Client: The target is a putative HAD superfamily hydrolase from Thermotogae.

Target sequence: MRLFIFDVGGVVAENTSVVPSISGFLGISKEEFVEIAEMDNLLALQTGRITVEEFVYVFSRKLGRPVPGKIWDMFFKPTPMEETVRIIERLRRKYRVVAGTNTIESHYEIHKSRGDYEVFDRVYASHLIGYAKPDKAFYSHILREENCCAEEAFFTDDTRKNVKAAAELGIVSYHFTDSTALEKRLREYL

Starting binder: DEHEFDDLAYELLDEFDEAPDAEAKRAVIRRYLPRLEELARRGLTPEEMEMFEFLRATMLAHL

This is the structural model for those sequences.
Amino acid sequence: MRLFIFDVGGVVAENTSVVPSISGFLGISKEEFVEIAEMDNLLALQTGRITVEEFVYVFSRKLGRPVPGKIWDMFFKPTPMEETVRIIERLRRKYRVVAGTNTIESHYEIHKSRGDYEVFDRVYASHLIGYAKPDKAFYSHILREENCCAEEAFFTDDTRKNVKAAAELGIVSYHFTDSTALEKRLREYL
Amino acid sequence: DEHEFDDLAYELLDEFDEAPDAEAKRAVIRRYLPRLEELARRGLTPEEMEMFEFLRATMLAHL
Repeated sequence: MRLFIFDVGGVVAENTSVVPSISGFLGISKEEFVEIAEMDNLLALQTGRITVEEFVYVFSRKLGRPVPGKIWDMFFKPTPMEETVRIIERLRRKYRVVAGTNTIESHYEIHKSRGDYEVFDRVYASHLIGYAKPDKAFYSHILREENCCAEEAFFTDDTRKNVKAAAELGIVSYHFTDSTALEKRLREYL
Repeated sequence: DEHEFDDLAYELLDEFDEAPDAEAKRAVIRRYLPRLEELARRGLTPEEMEMFEFLRATMLAHL
């Protein structure tokens, strides 16, 4: 094992999923939010092909109401999952540990300004690299940048589809449920 | 206070999000909207004013 790849949202930081809160405040369902936003535009935002400003311009017009550029940020209150952070700190004493995260530019900058990413040797963010999980290109990009074989990499994420995609490439993959279970899984490396 | 609007707005949004039903959400709005309006009367930055106008219009739609 040479490389450990951690998801951020739901693994290292909680309160990172904002669509339910945004839709609830707007008075629309989560399904209506996705319909108005359109999956291609959500993916474009996540992979850095469009800006938050470009996203909200189109979204506001389809919704029929003004929506500020800060809509993505106003519900974004990430809280560190301290036990996972401690596991990462222990791993880094012997191994390279990186983040592999689906995010958008504004959330990335919030995390960065708070110091949330300092526990990692490097952060691979979807809006910067141009690919998002579960696209296999996301994982292949990290392996190339790290000069690492799939069988020498460990990946953990709370989203089953992301874990499955990594495993199909030969990455040693673990579905995150909680930090206690993760610590048991990683015992031989701690 | 240079963070006063943001702090109040985030407090409102947390309570609104946690409220279990429409009546509870309306009660949250009734507690916070006058406080936000008072801050707006004292003067907000252009960015804060844009957010305030959005919050106000959206909250009123719930009432």

Consultant: None of these binders has been made or assayed; all structures and binding effects are predictions.

Client: What does D to E at position 6, in the binder's helix 1, do?

Consultant: It is expected to enhance affinity. D6 has no lasting contact, whereas E6 forms a salt bridge with target K70, probably because the extra methylene brings its carboxylate within reach. This mutant becomes the parent sequence.

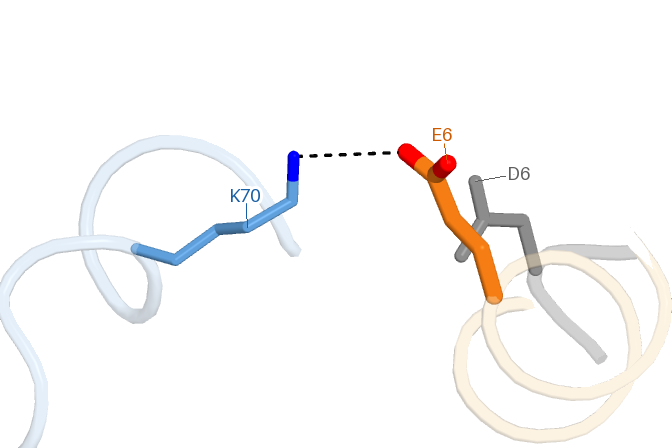
D to E at position 6 near target K70, with the old side chain gray, the new one orange and target residues blue. Here and below, any dashes link polar atoms that lie close in one sampled model; the text goes by what most predictions agree on, which may be fewer bonds.

Client: And A to R at position 61, in helix 3?

Consultant: Predicted binding is much weaker. A61 makes no consistent contact, and the mutant has no reliable pose from which to read a cause. A61 stays.

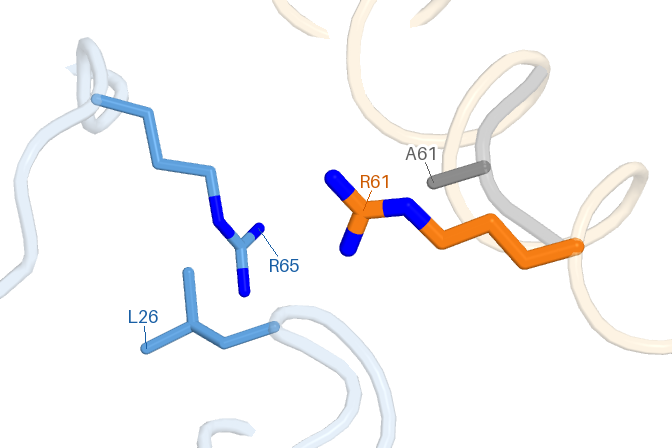
A to R at position 61, with target L26 and R65.

Client: What about L to A at position 13, in helix 1?

Consultant: It comes out ahead in the prediction and is carried forward. L13 lies against target F25, M74 and F75; alanine keeps only M74 and F75. Binder Y10 gains target D73, while binder E50 leaves target P68. The smaller side chain may let the helix settle differently.

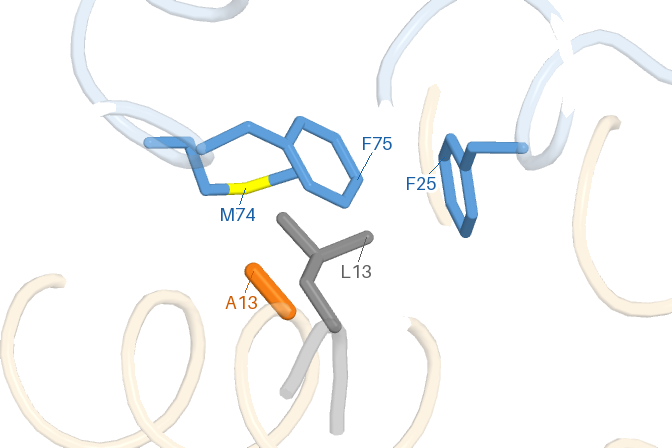
L to A at position 13, with target F25, M74 and F75.

Client: Suppose helix 1 takes Y to K at position 10 and A to L at position 13.

Consultant: The pair is predicted to destabilize the complex greatly, and is dropped. Y10 rests on target D73 and M74; K10 instead hydrogen-bonds to target S21 and meets F75 and K77. L13 keeps target F75 but trades M74 for S21, G24 and F25. The binder shifts, its F16 losing target F25 and its D17 losing target S21. New salt bridges apparently fail to compensate, and neither replacement can be blamed alone.

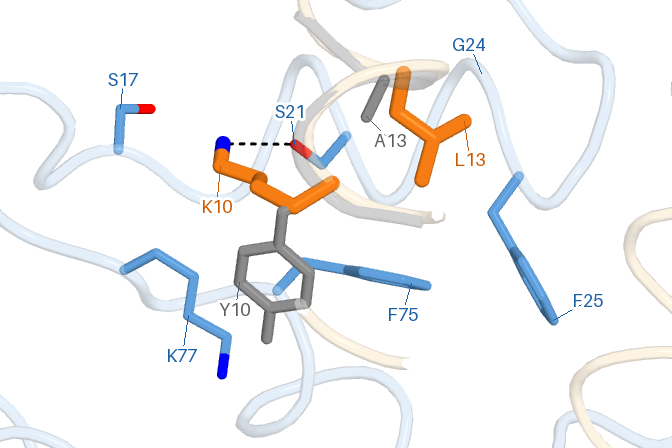
Y to K at position 10 and A to L at position 13, with the old binder overlaid on the new pose near target S21, F25, F75 and K77.

Client: How does E to D at position 47, in helix 3, fare?

Consultant: It is predicted to be tolerated, without gain, so E47 stays. Glutamate only grazes target K70, and the shorter aspartate has no persistent contact, so little seems at stake.

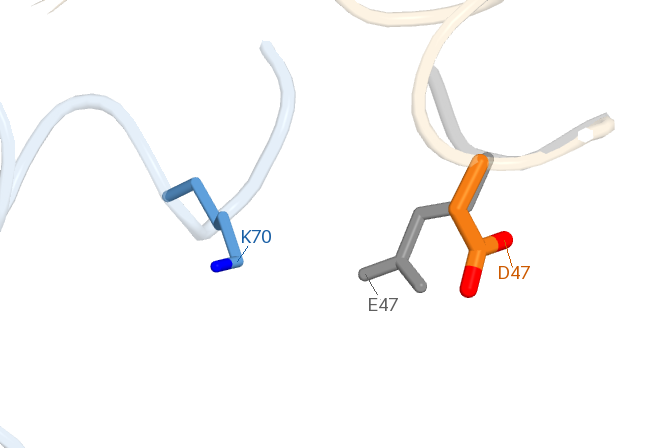
E to D at position 47, with target K70.

Client: What of L to F at position 12, in helix 1, together with A to R at position 61?

Consultant: Predicted binding is stronger, and both enter the parent sequence. Neither old residue steadily engages the target. Now F12 packs against target F25, an aromatic pairing, and R61 lies along target R65 despite their like charges. It is tempting to credit F12, but it never appears alone, and the earlier R61 mutant still had L13, so the contributions cannot be separated.

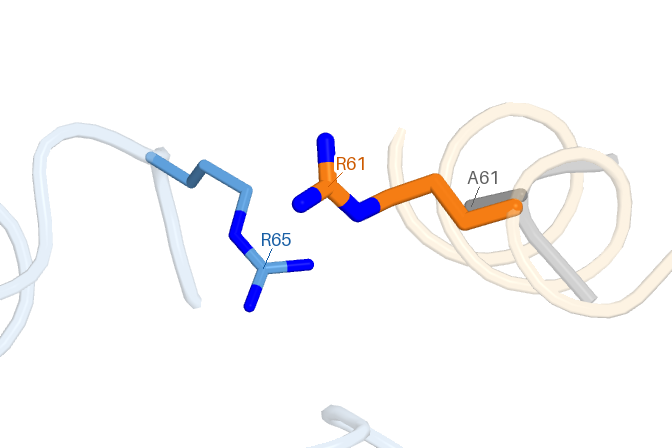
A to R at position 61, with target R65.

Client: And D to S at position 17, in helix 1?

Consultant: That is expected to reduce affinity sharply, so D17 remains. Aspartate hydrogen-bonds to target S21 and leans on F75; the mutant finds no dependable placement. Serine may be too short to keep that bond.

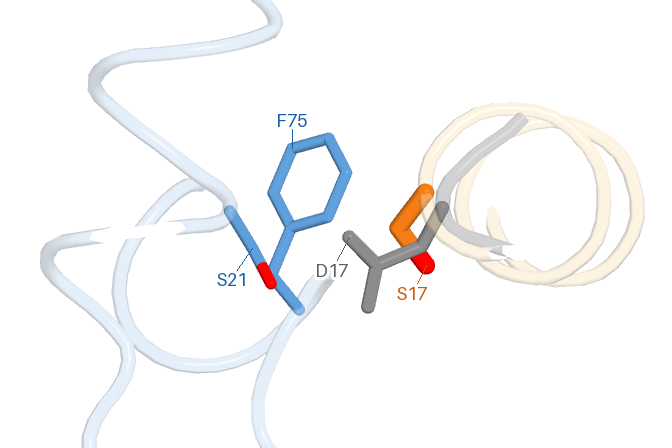
D to S at position 17, overlaid on the earlier pose, with target S21 and F75.

Client: What happens with M to D at position 51, in helix 3?

Consultant: It comes out far behind in the prediction and is discarded. Methionine nestles against target P68, K70 and I71, while aspartate merely brushes G69 and K70. Binder F54 also loses target F25 and L26, gaining P66. A short, charged group seems poorly suited to this largely nonpolar patch.

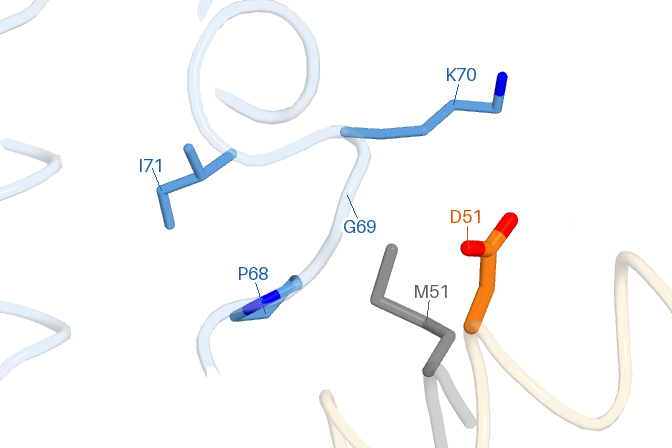
M to D at position 51, with target P68, G69, K70 and I71.

Client: And H to D at position 62, at the end of helix 3?

Consultant: It is predicted to be very damaging, so H62 stays. Histidine hydrogen-bonds to the backbone of target F25. Aspartate hardly reaches that residue, and binder M59 loses it too. Plausibly the backbone needs a hydrogen-bond donor, which aspartate's side chain lacks.

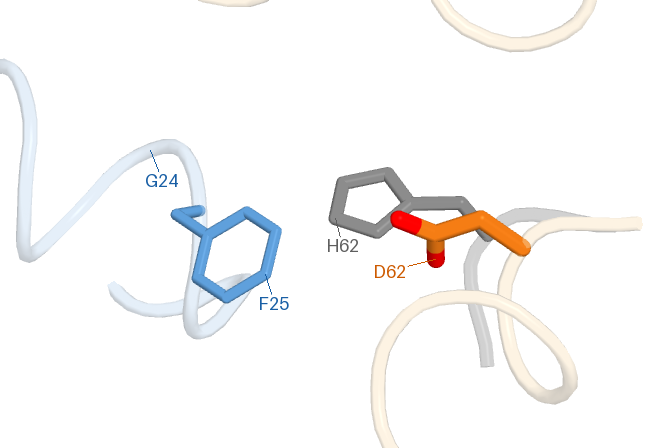
H to D at position 62, with target G24 and F25.

Client: How about Y to W at position 10 with M to Y at position 51?

Consultant: Predicted binding is far weaker, and neither is kept. In the parent sequence, Y10 covers target D73 and M74, and M51 covers target P68, K70 and I71. The mutant cannot be placed with confidence. Either larger side chain might crowd the interface, but no contacts show this.

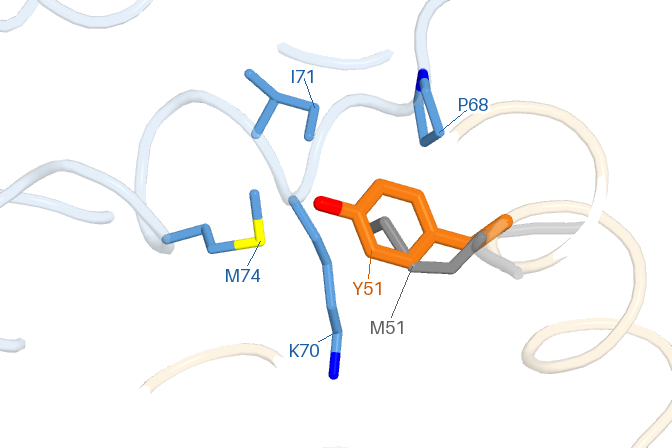
M to Y at position 51, overlaid on the earlier pose, with target P68, K70, I71 and M74.

Client: What does R to I at position 61 do?

Consultant: It is expected to reduce affinity, so R61 is retained. Isoleucine still sits against target R65 and removes the like-charge pairing, so the contacts do not explain the loss.

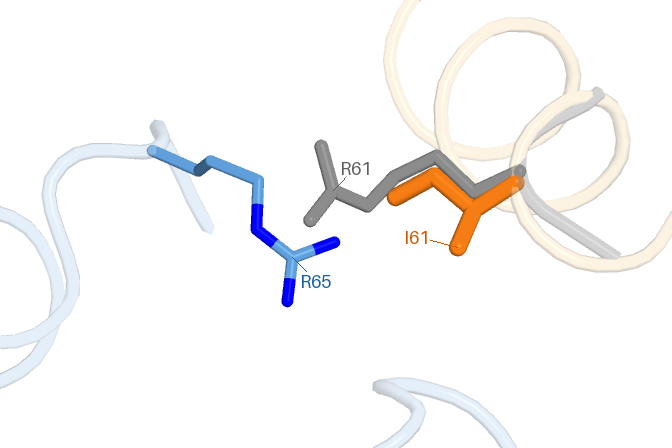
R to I at position 61, with target R65.

Client: And D to V at position 14, in helix 1?

Consultant: This is predicted to destabilize the complex substantially, and is set aside. D14 rests against target K77, whereas valine only skims target S21. The binder moves: its Y10 leaves target D73 and M74 for S21, its F12 loses target F25, and its D7 pairs with target K77. An acid at position 14 may help hold the helix in register.

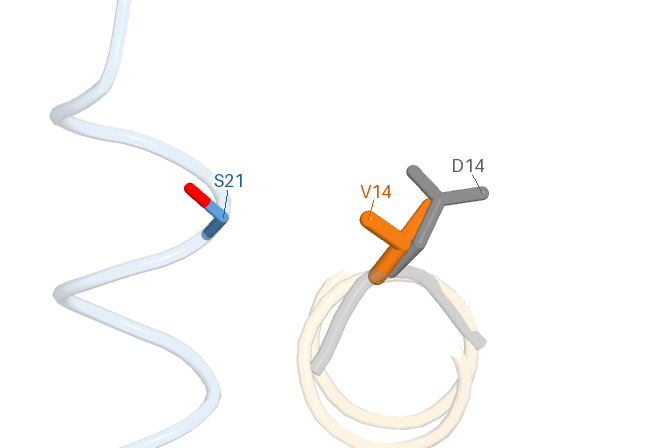
D to V at position 14, with the old binder overlaid on the new pose near target S21.

Client: What about M to L at position 51?

Consultant: Predicted binding is essentially unchanged, and M51 stays. Leucine keeps target K70 but gives up P68 and I71, and binder D17 loses target F75. Set beside aspartate and tyrosine, this suggests that moderate size and nonpolar character matter more than the exact contacts.

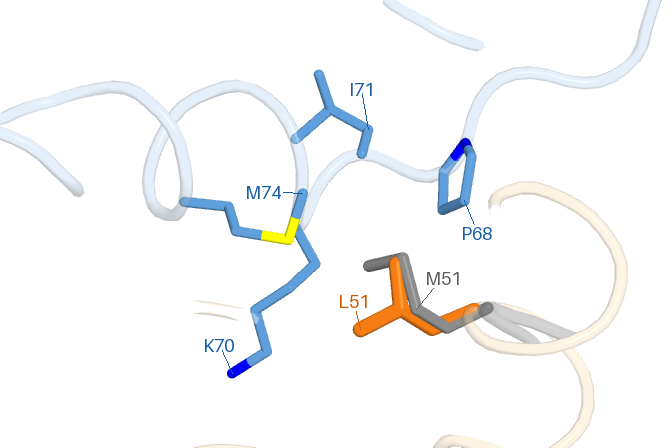
M to L at position 51, with target P68, K70, I71 and M74.

Client: And F to V at position 54, in helix 3?

Consultant: The mutant falls far behind in the prediction, so F54 remains. Its ring spans target F25, L26, V67, P68 and I71; valine reaches only P66, V67 and P68. Binder M51 also loses target P68, and binder L55 loses target M74. Valine is probably too small to fill this hydrophobic site.

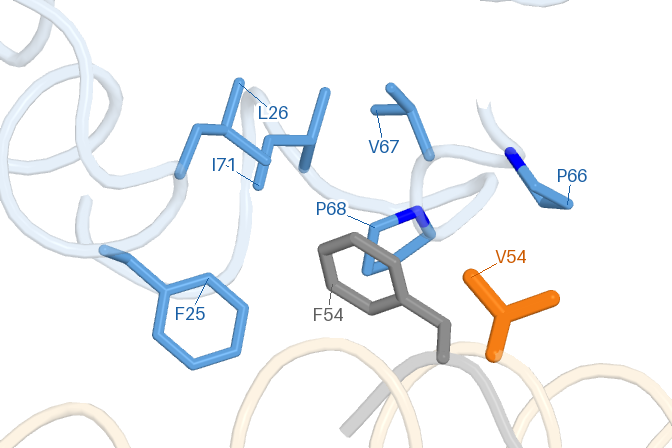
F to V at position 54, with target F25, L26, P66, V67, P68 and I71.

Client: What follows from Y to L at position 10 with L to W at position 55, in helix 3?

Consultant: Together they are predicted to be severely damaging, and both are dropped. Y10 normally meets target D73 and M74, and L55 meets target F25 and M74; the mutant has no trustworthy pose. Lost tyrosine packing, tryptophan's bulk or both could be responsible.

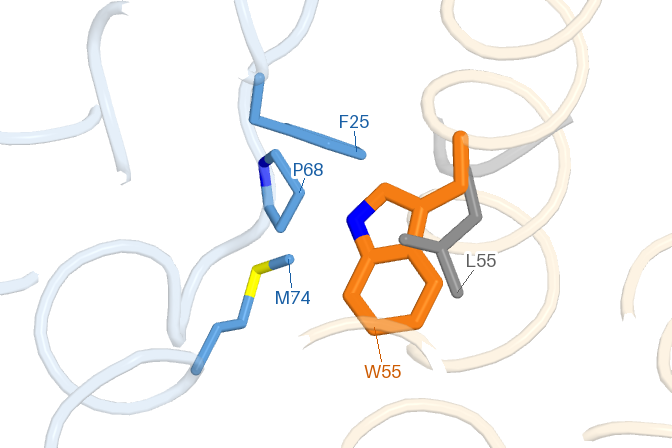
L to W at position 55, with target F25, P68 and M74.

Client: Which design is best overall?

Consultant: The one carrying D to E at position 6, L to F at position 12, L to A at position 13 and A to R at position 61. Its predicted binding is far stronger than the starting binder's, with a confidently modelled interface.

Final sequence: DEHEFEDLAYEFADEFDEAPDAEAKRAVIRRYLPRLEELARRGLTPEEMEMFEFLRATMLRHL

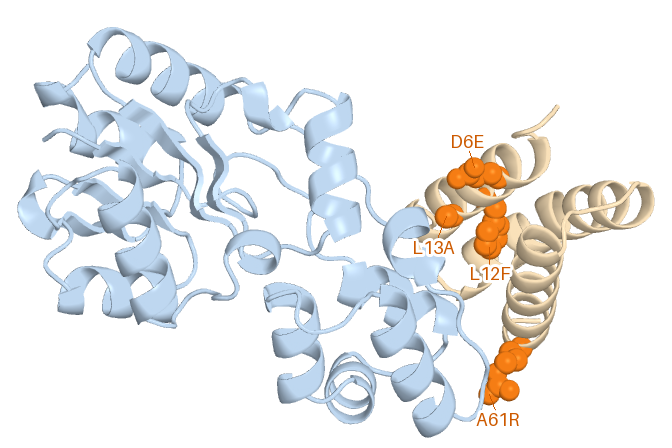
The final complex, with the target pale blue, the binder pale orange and side chains differing from the start as orange spheres.

Client: So what does this target want from a binder?

Consultant: The predictions favor nonpolar cover over target F25, L26, V67, P68, I71, M74 and F75. On the binder, that means a large aromatic at 54, methionine or leucine at 51 and a small residue at 13, alongside Y10, F16, L55 and the F12 and R61 combination. Around these, they favor binder E6 reaching target K70, D14 beside target K77, D17 bonding to target S21, and H62 bonding to the backbone of target F25.

They disfavor aspartate at binder positions 51 or 62, valine at 14 or 54, serine at 17 and isoleucine at 61. Replacing Y10 or putting bulky rings at 51 or 55 also looks risky, though that evidence comes only from paired replacements.